# Mutating a nanobody against an RNA polymerase alpha C-terminal domain

The target is a bacterial protein containing an RNA polymerase alpha subunit C-terminal domain, and the binder is a nanobody.

Target sequence: MEAKNTTSPFGKLGNPAQRALANAGITTLQQLSTFTEKEILKLHGMGKASLPILRSALEQVGLAFAG

Starting nanobody: EVQLVESGGGLVQAGGSLRLSCAASGFTVSTNLMTWYRQAPGKEREWVAAIWSDGRIRYADSVKGRFTISRDNSKNTVYLQMNSLKPEDTAVYYCNVELEGRPPPEGLYWGQGTQVTVSS

Structure prediction before any mutation:
């Protein structure tokens, strides 16, 4: 319930975007990197504002979107 | 100790084939998502292919129909069969795993890579 619960590997996403990833079975950065940005935007609840956050999280560990 | 060792790279003419291997130790290939990435000089690392524990497979659009990912669980090894190679496929190829229960970067492991060079 505090900020300590935000140990998500995806950074500080809003609740709709977190649910979108969870519903798609995406729980790790490695999994995320197998999708294109376009594919991620098609997920219900995923807005364009989340892409820079996700891109930054991937880059911090040497990964990138599939396209 | 978690370790990934890629092999099978080399120099090949365009249109040729290579088979890359990723020998894993310290974890079980069949129960983890295994991926191949590649990185050409001056470019960002690019995802190539993935195989999930349940056998689901995905490929980058640039390699669909030409590359095949597979695994041999008895050897704890993942393979990338690369056919119809193009000069654009020239890169260092890496395999990668992220182990559950270890947050990144601690849970992300990379091999040292194997060089693939495709000449025209």
């Amino acid at each position: 319930m505090e900020a300590k619960n935000t140990t998500s590997p995806f950074g500080k996403l809003g609740n709709p975007a977190q649910r979108a990833l969870a519903n798609a079975g995406i729980t790790t950065l490695q999994q995320l990197s197998t999708f294109t940005e376009k594919e991620i935007l098609k997920l219900h609840g995923m807005g364009k504002a989340s892409l820079p956050i996700l891109r930054s999280a991937l880059e911090q560990v040497g990964l990138a979107f599939a396209g | 100790e978690v370790q990934l060792v890629e092999s099978g790279g080399g120099l090949v003419q365009a249109g040729g084939s290579l088979r890359l291997s990723c020998a894993a130790s310290g974890f079980t290939v069949s129960t983890n998502l295994m991926t191949w990435y590649r990185q050409a000089p001056g470019k960002e690392r690019e995802w190539v292919a993935a195989i999930w524990s349940d056998g689901r497979i995905r490929y980058a659009d640039s390699v669909k129909g030409r590359f095949t990912i597979s695994r041999d669980n008895s050897k704890n090894t993942v393979y990338l069969q690369m056919n119809s190679l193009k000069p654009e496929d020239t890169a260092v190829y890496y395999c990668n795993v992220e182990l559950e229960g270890r947050p990144p970067p601690e849970g992300l492991y990379w091999g040292q890579g194997t060089q693939v060079t495709v000449s025209s």

The site includes the target's helical residues Leu29, Gln30, Gln31, Ser33, Thr34, Glu39 and Val61, with loop residues such as Pro9, Thr28, Phe35 and Leu63. Numbering is sequential along each chain rather than following an antibody scheme.

All structures and binding effects here are computed, not measured. Each variant adds nanobody mutations to the incumbent, the best design so far, and is compared with it.

## M34L+E98Q

Does M34L+E98Q make the nanobody less effective at binding?

Result: No, it is predicted to be about equally effective. In CDR3, Gln98 keeps glutamate's hydrogen bonds to the backbone of target Leu29 and Gln30, suggesting that the charge is dispensable. Its own backbone bond to Gln30 disappears, as does that of the nanobody's Thr35 side chain. CDR1 position 34 only grazes the target either way.

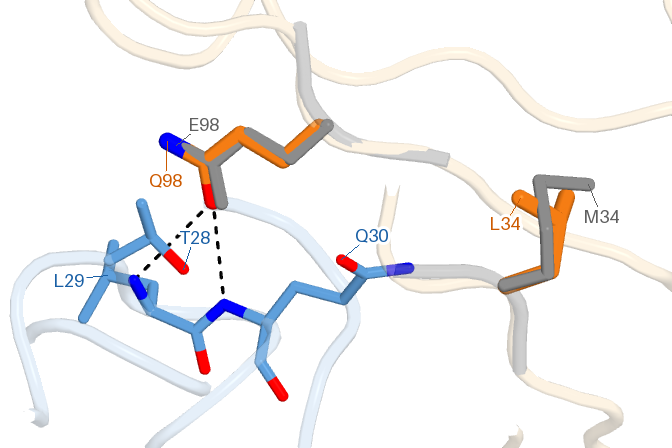
E98Q and M34L near target Thr28, Leu29 and Gln30, with old side chains gray, new ones orange and target residues blue. Dashes in these pictures mark polar contacts in a single prediction; the description keeps to bonds found in a majority of the models.

## L108M

Does L108M do anything to binding at all?

Result: Not really, it is predicted to be neutral. Leucine in CDR3 rests against target Val61. The longer methionine also reaches Leu63, without evident benefit.

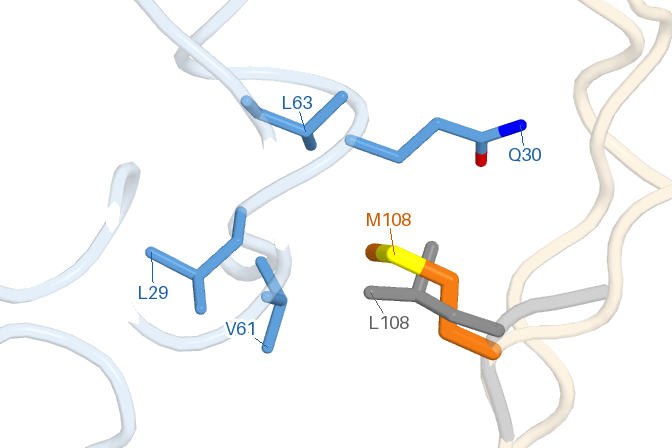
L108M beside target Leu29, Gln30, Val61 and Leu63.

## L33K

Suppose L33K were present. Would the nanobody become a poorer binder?

Result: Yes, a far poorer one, by prediction. Leu33 in CDR1 lies against target Gln30 and Gln31 and bonds to Gln30 through its backbone. With lysine, no reliable complex emerges, perhaps because a positive charge is unwelcome here.

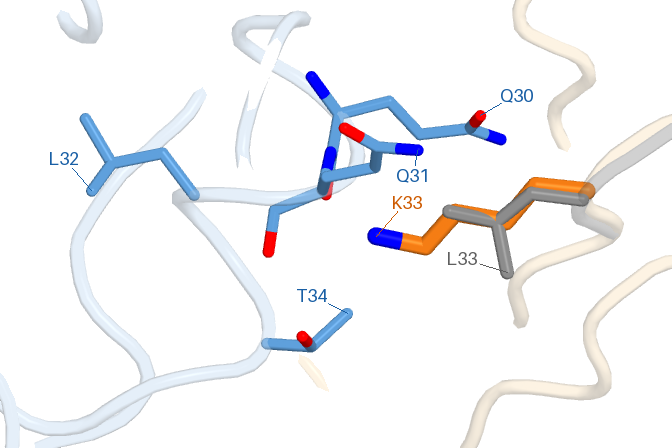
L33K overlaid on the incumbent's pose, near target Gln30, Gln31 and Thr34.

## L33F+T35R

Does L33F+T35R disrupt association with the target?

Result: Yes, modelled association is disrupted. Both original CDR1 residues touch and hydrogen-bond to target Gln30, and the variant's placement is uncertain. Two larger side chains may crowd that glutamine, though neither can be blamed individually.

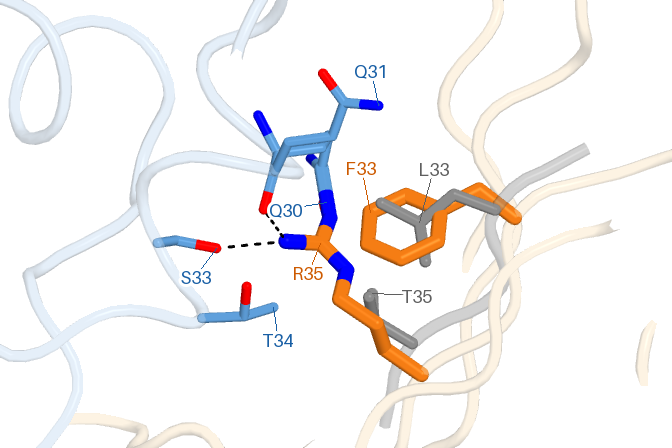
T35R and L33F beside target Gln30, Gln31, Ser33 and Thr34.

## P104V

Does P104V render the nanobody less effective?

Result: No, predicted binding is about the same. Proline in CDR3 touches target Pro9, Leu29 and Val61, while valine keeps only Val61. Full coverage of this nonpolar patch seems unnecessary.

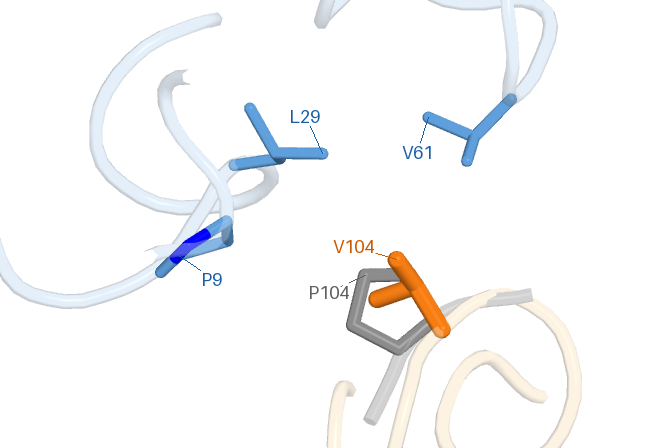
P104V near target Pro9, Leu29 and Val61.

## R58K

Does R58K have any effect on binding?

Result: Yes, it strengthens predicted binding, and this variant becomes the incumbent. In CDR2, lysine preserves arginine's salt bridge to target Glu39, its packing on Thr34 and its hydrogen bond to the Thr34 backbone. It gives up contact with Phe35, so the contacts alone do not explain the gain.

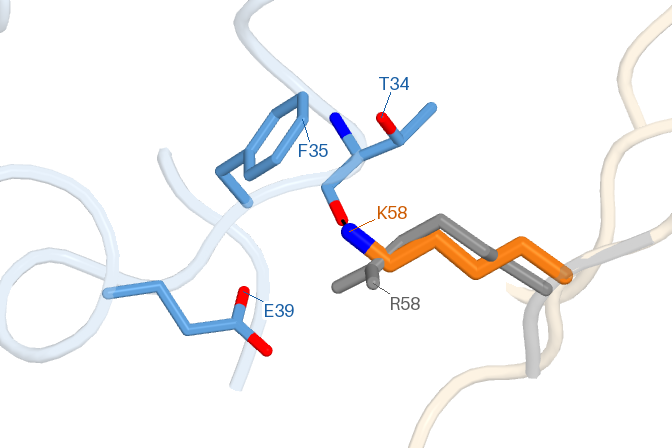
R58K with target Thr34, Phe35 and Glu39.

## K58N+N96Y

With K58N+N96Y, would the nanobody be a poorer binder?

Result: Yes, a poorer one in the model. The short, neutral Asn58 loses lysine's hold on target Thr34 and Glu39. In CDR3, Tyr96 trades a side-chain hydrogen bond to target Gln30 for packing against Gln30 and Leu63. Losing the lysine's contacts is a plausible cause, but it is not isolated.

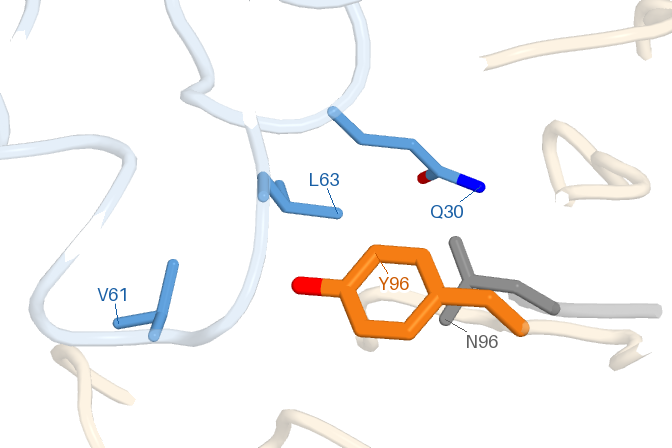
N96Y beside target Gln30, Val61 and Leu63.

## L33E+P104V

Does L33E+P104V disrupt the association?

Result: Yes, predicted association suffers. No dependable pose shows what replaces the contacts of Leu33 with target Gln30 and Gln31, or of Pro104 with Pro9 and Leu29. Since P104V was neutral earlier, glutamate is the likelier culprit.

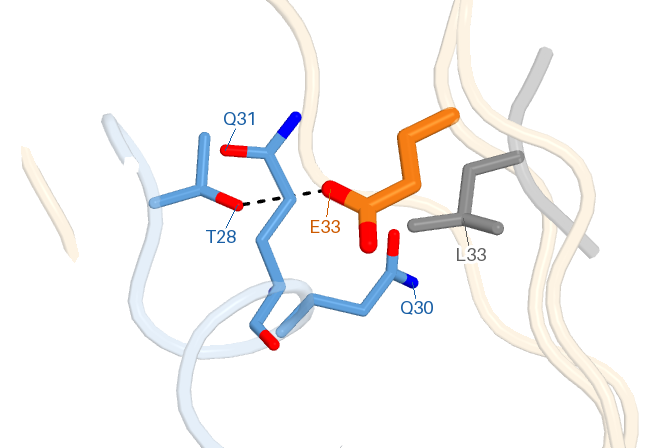
L33E near target Thr28, Gln30 and Gln31.

## A50R+W52T

Does A50R+W52T make binding less effective?

Result: Yes, it is predicted to be far less effective. In CDR2, Ala50 skims target Thr34 and Trp52 leans on it. Enlarging one while shrinking the other leaves no trustworthy pose from which to read a cause.

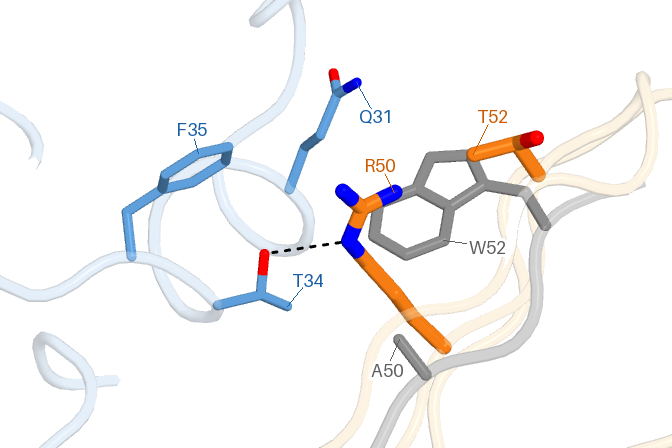
A50R and W52T near target Gln31, Thr34 and Phe35.

## L33W+A50R

Does L33W+A50R change binding at all?

Result: Yes, it greatly weakens predicted binding. The leucine beside target Gln30 and Gln31 and the alanine beside Thr34 both grow, and the model finds no convincing arrangement. With the nanobody's bulky Trp52 still present, space may be short.

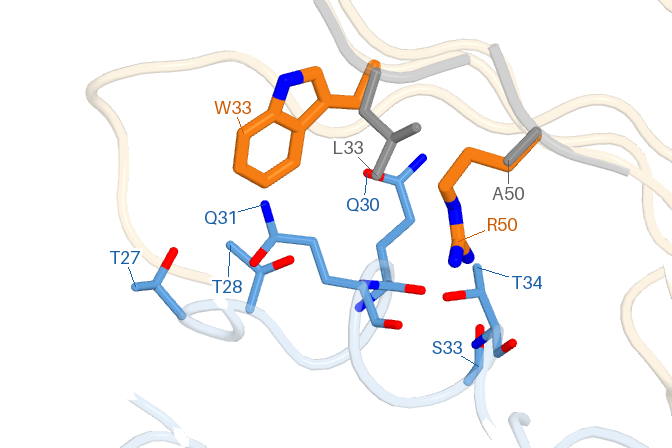
L33W and A50R overlaid on the incumbent's pose, near target Gln30, Gln31, Ser33 and Thr34.

## N96R+P104A

Suppose the nanobody carried N96R+P104A. Would it bind more poorly?

Result: Yes, far more poorly, by prediction. A long cation replaces the asparagine that bonds to target Gln30, while alanine replaces the proline on Pro9 and Leu29. The complex cannot be placed reliably. Arginine may fit badly, but the two effects are inseparable.

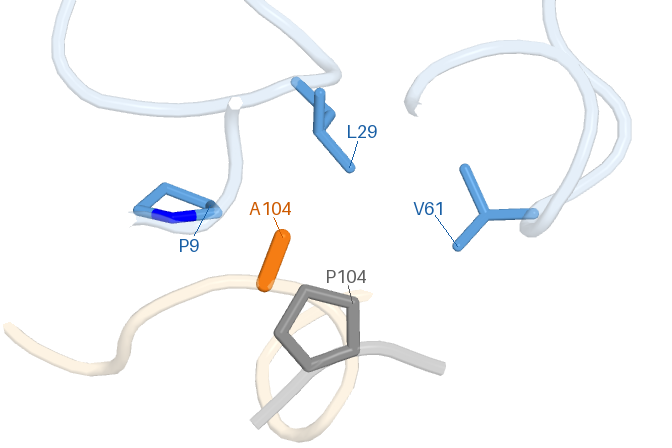
P104A overlaid on the incumbent's pose, near target Pro9, Leu29 and Val61.

## V97I+E98R

Does V97I+E98R interfere with association?

Result: Yes, modelled association is severely disrupted, with no credible pose. Val97 in CDR3 hardly meets the target, whereas Glu98 touches Thr28 and bonds to the Gln30 backbone. Arginine cannot accept hydrogen bonds as glutamate does, making it the stronger suspect.

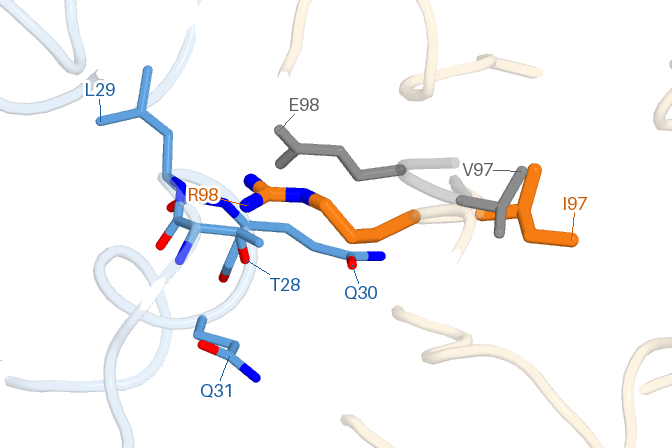
E98R and V97I overlaid on the incumbent's pose, near target Thr28, Leu29, Gln30 and Gln31.

## S53T+N96L

Does S53T+N96L render the nanobody less effective?

Result: No, it is predicted to be more effective, and both mutations enter the incumbent. Leu96 keeps the backbone hydrogen bond to target Gln30 but loses asparagine's side-chain bond, which therefore looks dispensable. CDR2 position 53 makes no lasting contact before or after. These contacts leave the gain unexplained.

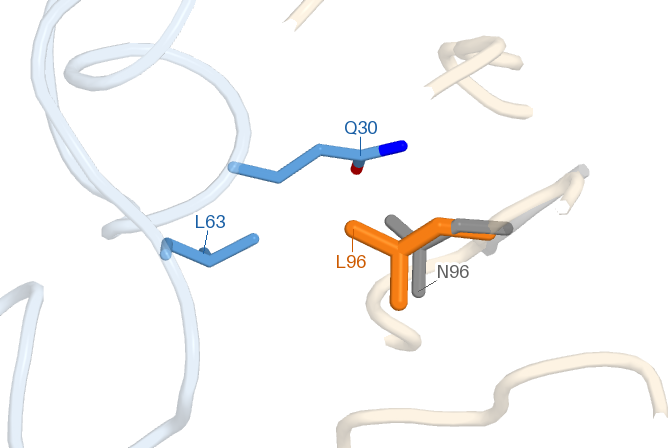
N96L beside target Gln30 and Leu63.

## L33W

Does L33W alone do anything to binding?

Result: Yes, it weakens predicted binding. Tryptophan retains the backbone bond to target Gln30 and contact with Gln31, but no longer packs against Gln30. The nanobody's Lys58 picks up target Phe35. The large ring may fit awkwardly among its present neighbours.

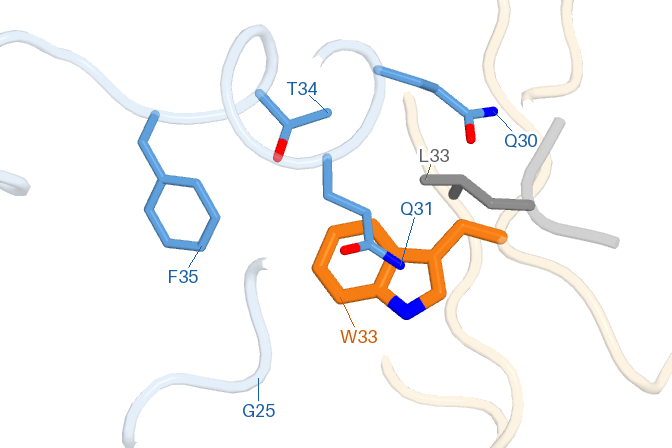
L33W near target Gly25, Gln30, Gln31, Thr34 and Phe35.

## L33D+E98D

If L33D+E98D were present, would binding be poorer?

Result: No, it is predicted to be about as good as before. Asp33 keeps the backbone bond to target Gln30 and exchanges leucine's packing for a hydrogen bond to Gln31, which the nanobody's Trp52 now touches. The shortened Asp98 still meets Gln30 but loses its hydrogen bonds and its contact with Thr28. Gains and losses may cancel.

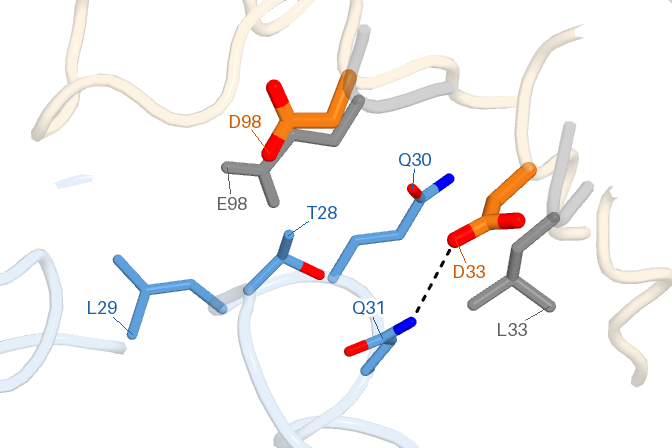
E98D and L33D beside target Thr28, Leu29, Gln30 and Gln31.

## L33W+W52T

Does L33W+W52T disrupt association with the target?

Result: No, predicted association is promoted, giving a new incumbent. Trp33 makes the same contacts as it did alone, while Thr52 gives up tryptophan's contact with target Thr34. The nanobody's Glu100 now bonds to target Thr27 and touches Thr28, and its Lys58 gains a hydrogen bond to Thr34 but loses the Glu39 salt bridge.

Because L33W alone fared worse against the same incumbent, W52T makes the difference in this pairing. Removing one large ring may make room for the other.

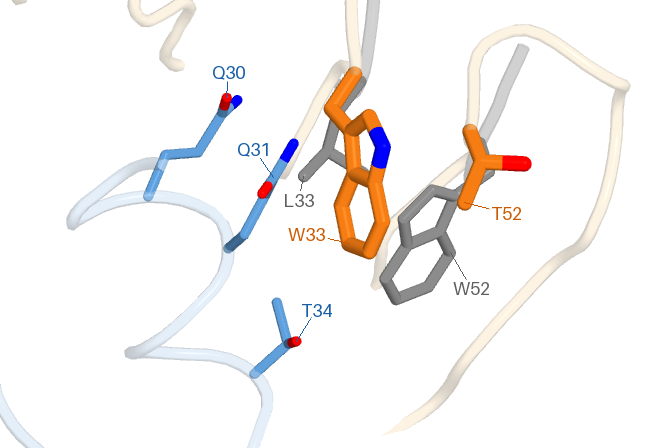
L33W and W52T near target Gln30, Gln31 and Thr34.

## A50R+I57T

Does A50R+I57T make the nanobody less effective?

Result: No, it is more effective in the model, and the pair joins the incumbent. Arg50 presses against target Thr34, which alanine only brushed, while CDR2 position 57 still has no steady contact. The nanobody's Trp33 reaches target Phe35, and its Lys58 regains the Glu39 salt bridge while loosening its hold on Thr34.

Both earlier A50R variants fared far worse. Arginine may need Trp33 and Thr52 together, although positions 53, 57 and 96 also differ now.

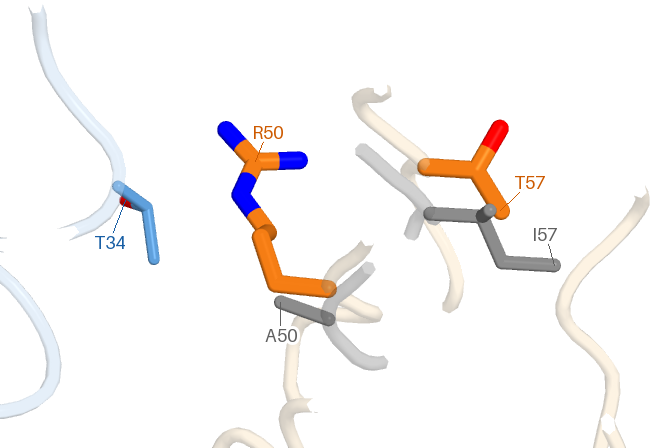
A50R and I57T with target Thr34.

## M34Q+E98R

Does M34Q+E98R affect binding at all?

Result: Yes, it sharply weakens predicted binding, and no reliable pose remains. Met34 has little target contact, but Glu98 bonds to the backbone of target Leu29 and Gln30. A second large loss involving E98R points toward arginine, though it is never tested alone.

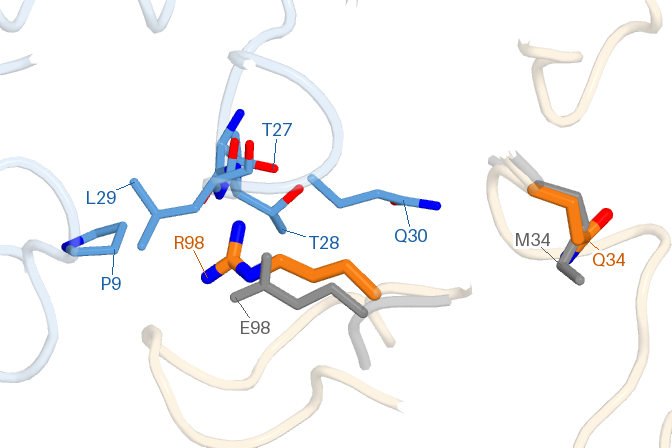
E98R and M34Q overlaid on the incumbent's pose, near target Thr27, Thr28, Leu29 and Gln30.

## E98S

Suppose E98S were present. Would the nanobody be a poorer binder?

Result: Yes, a poorer one is predicted. Serine still touches target Thr28 and Gln30 but loses the hydrogen bonds to the Leu29 and Gln30 backbone, probably being too short. Asp98 lost them without a net penalty, but it came with L33D and in a different incumbent.

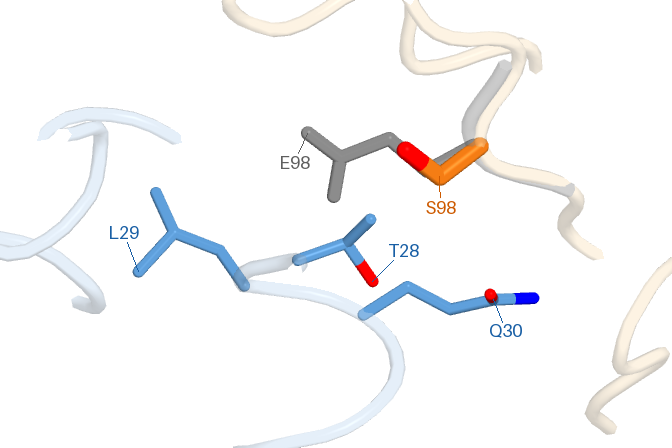
E98S beside target Thr28, Leu29 and Gln30.

## What the predictions favor

The best design carries L33W+A50R+W52T+S53T+I57T+R58K+N96L. It is predicted to bind far better than the starting nanobody, with a confidently modelled interface.

Final sequence: EVQLVESGGGLVQAGGSLRLSCAASGFTVSTNWMTWYRQAPGKEREWVARITTDGRTKYADSVKGRFTISRDNSKNTVYLQMNSLKPEDTAVYYCLVELEGRPPPEGLYWGQGTQVTVSS

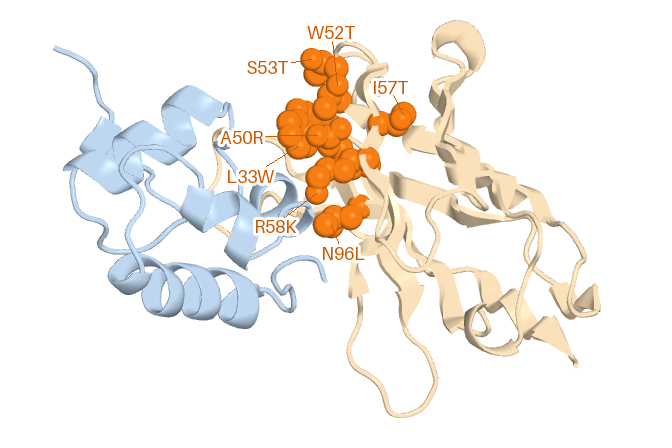
The final complex, with the target pale blue, the nanobody pale orange and side chains that differ from the start as orange spheres.

Target Gln30 is the hub, hydrogen-bonded by the nanobody's Thr35 and by the backbones of Trp33 and Leu96. The predictions favor a side chain at nanobody position 98 that can reach and bond to the target's Leu29 and Gln30 backbone: glutamate, or apparently glutamine. Nearby, the nanobody's Glu100 bonds to target Thr27.

Nonpolar side chains cover the target's greasy surface: Pro104 on Pro9 and Leu29, Leu108 on Val61, and Leu96 with framework Tyr37 and Trp110 on Leu63. Framework Trp47 meets target Thr34 and Ala66. Positions 104 and 108 tolerate the nonpolar swaps tested alone.

Opposite target Glu39, the predictions favor lysine at nanobody position 58. Trp33, covering target Gln31 and Phe35, is favored alongside the small Thr52, and Arg50 succeeds against target Thr34 only in a design with both.

The predictions argue against tryptophans at both 33 and 52, serine at 98, and positive charges around target Gln30. Every variant with lysine at 33 or arginine at 35, 96 or 98 fares worse, though only the lysine is tested alone.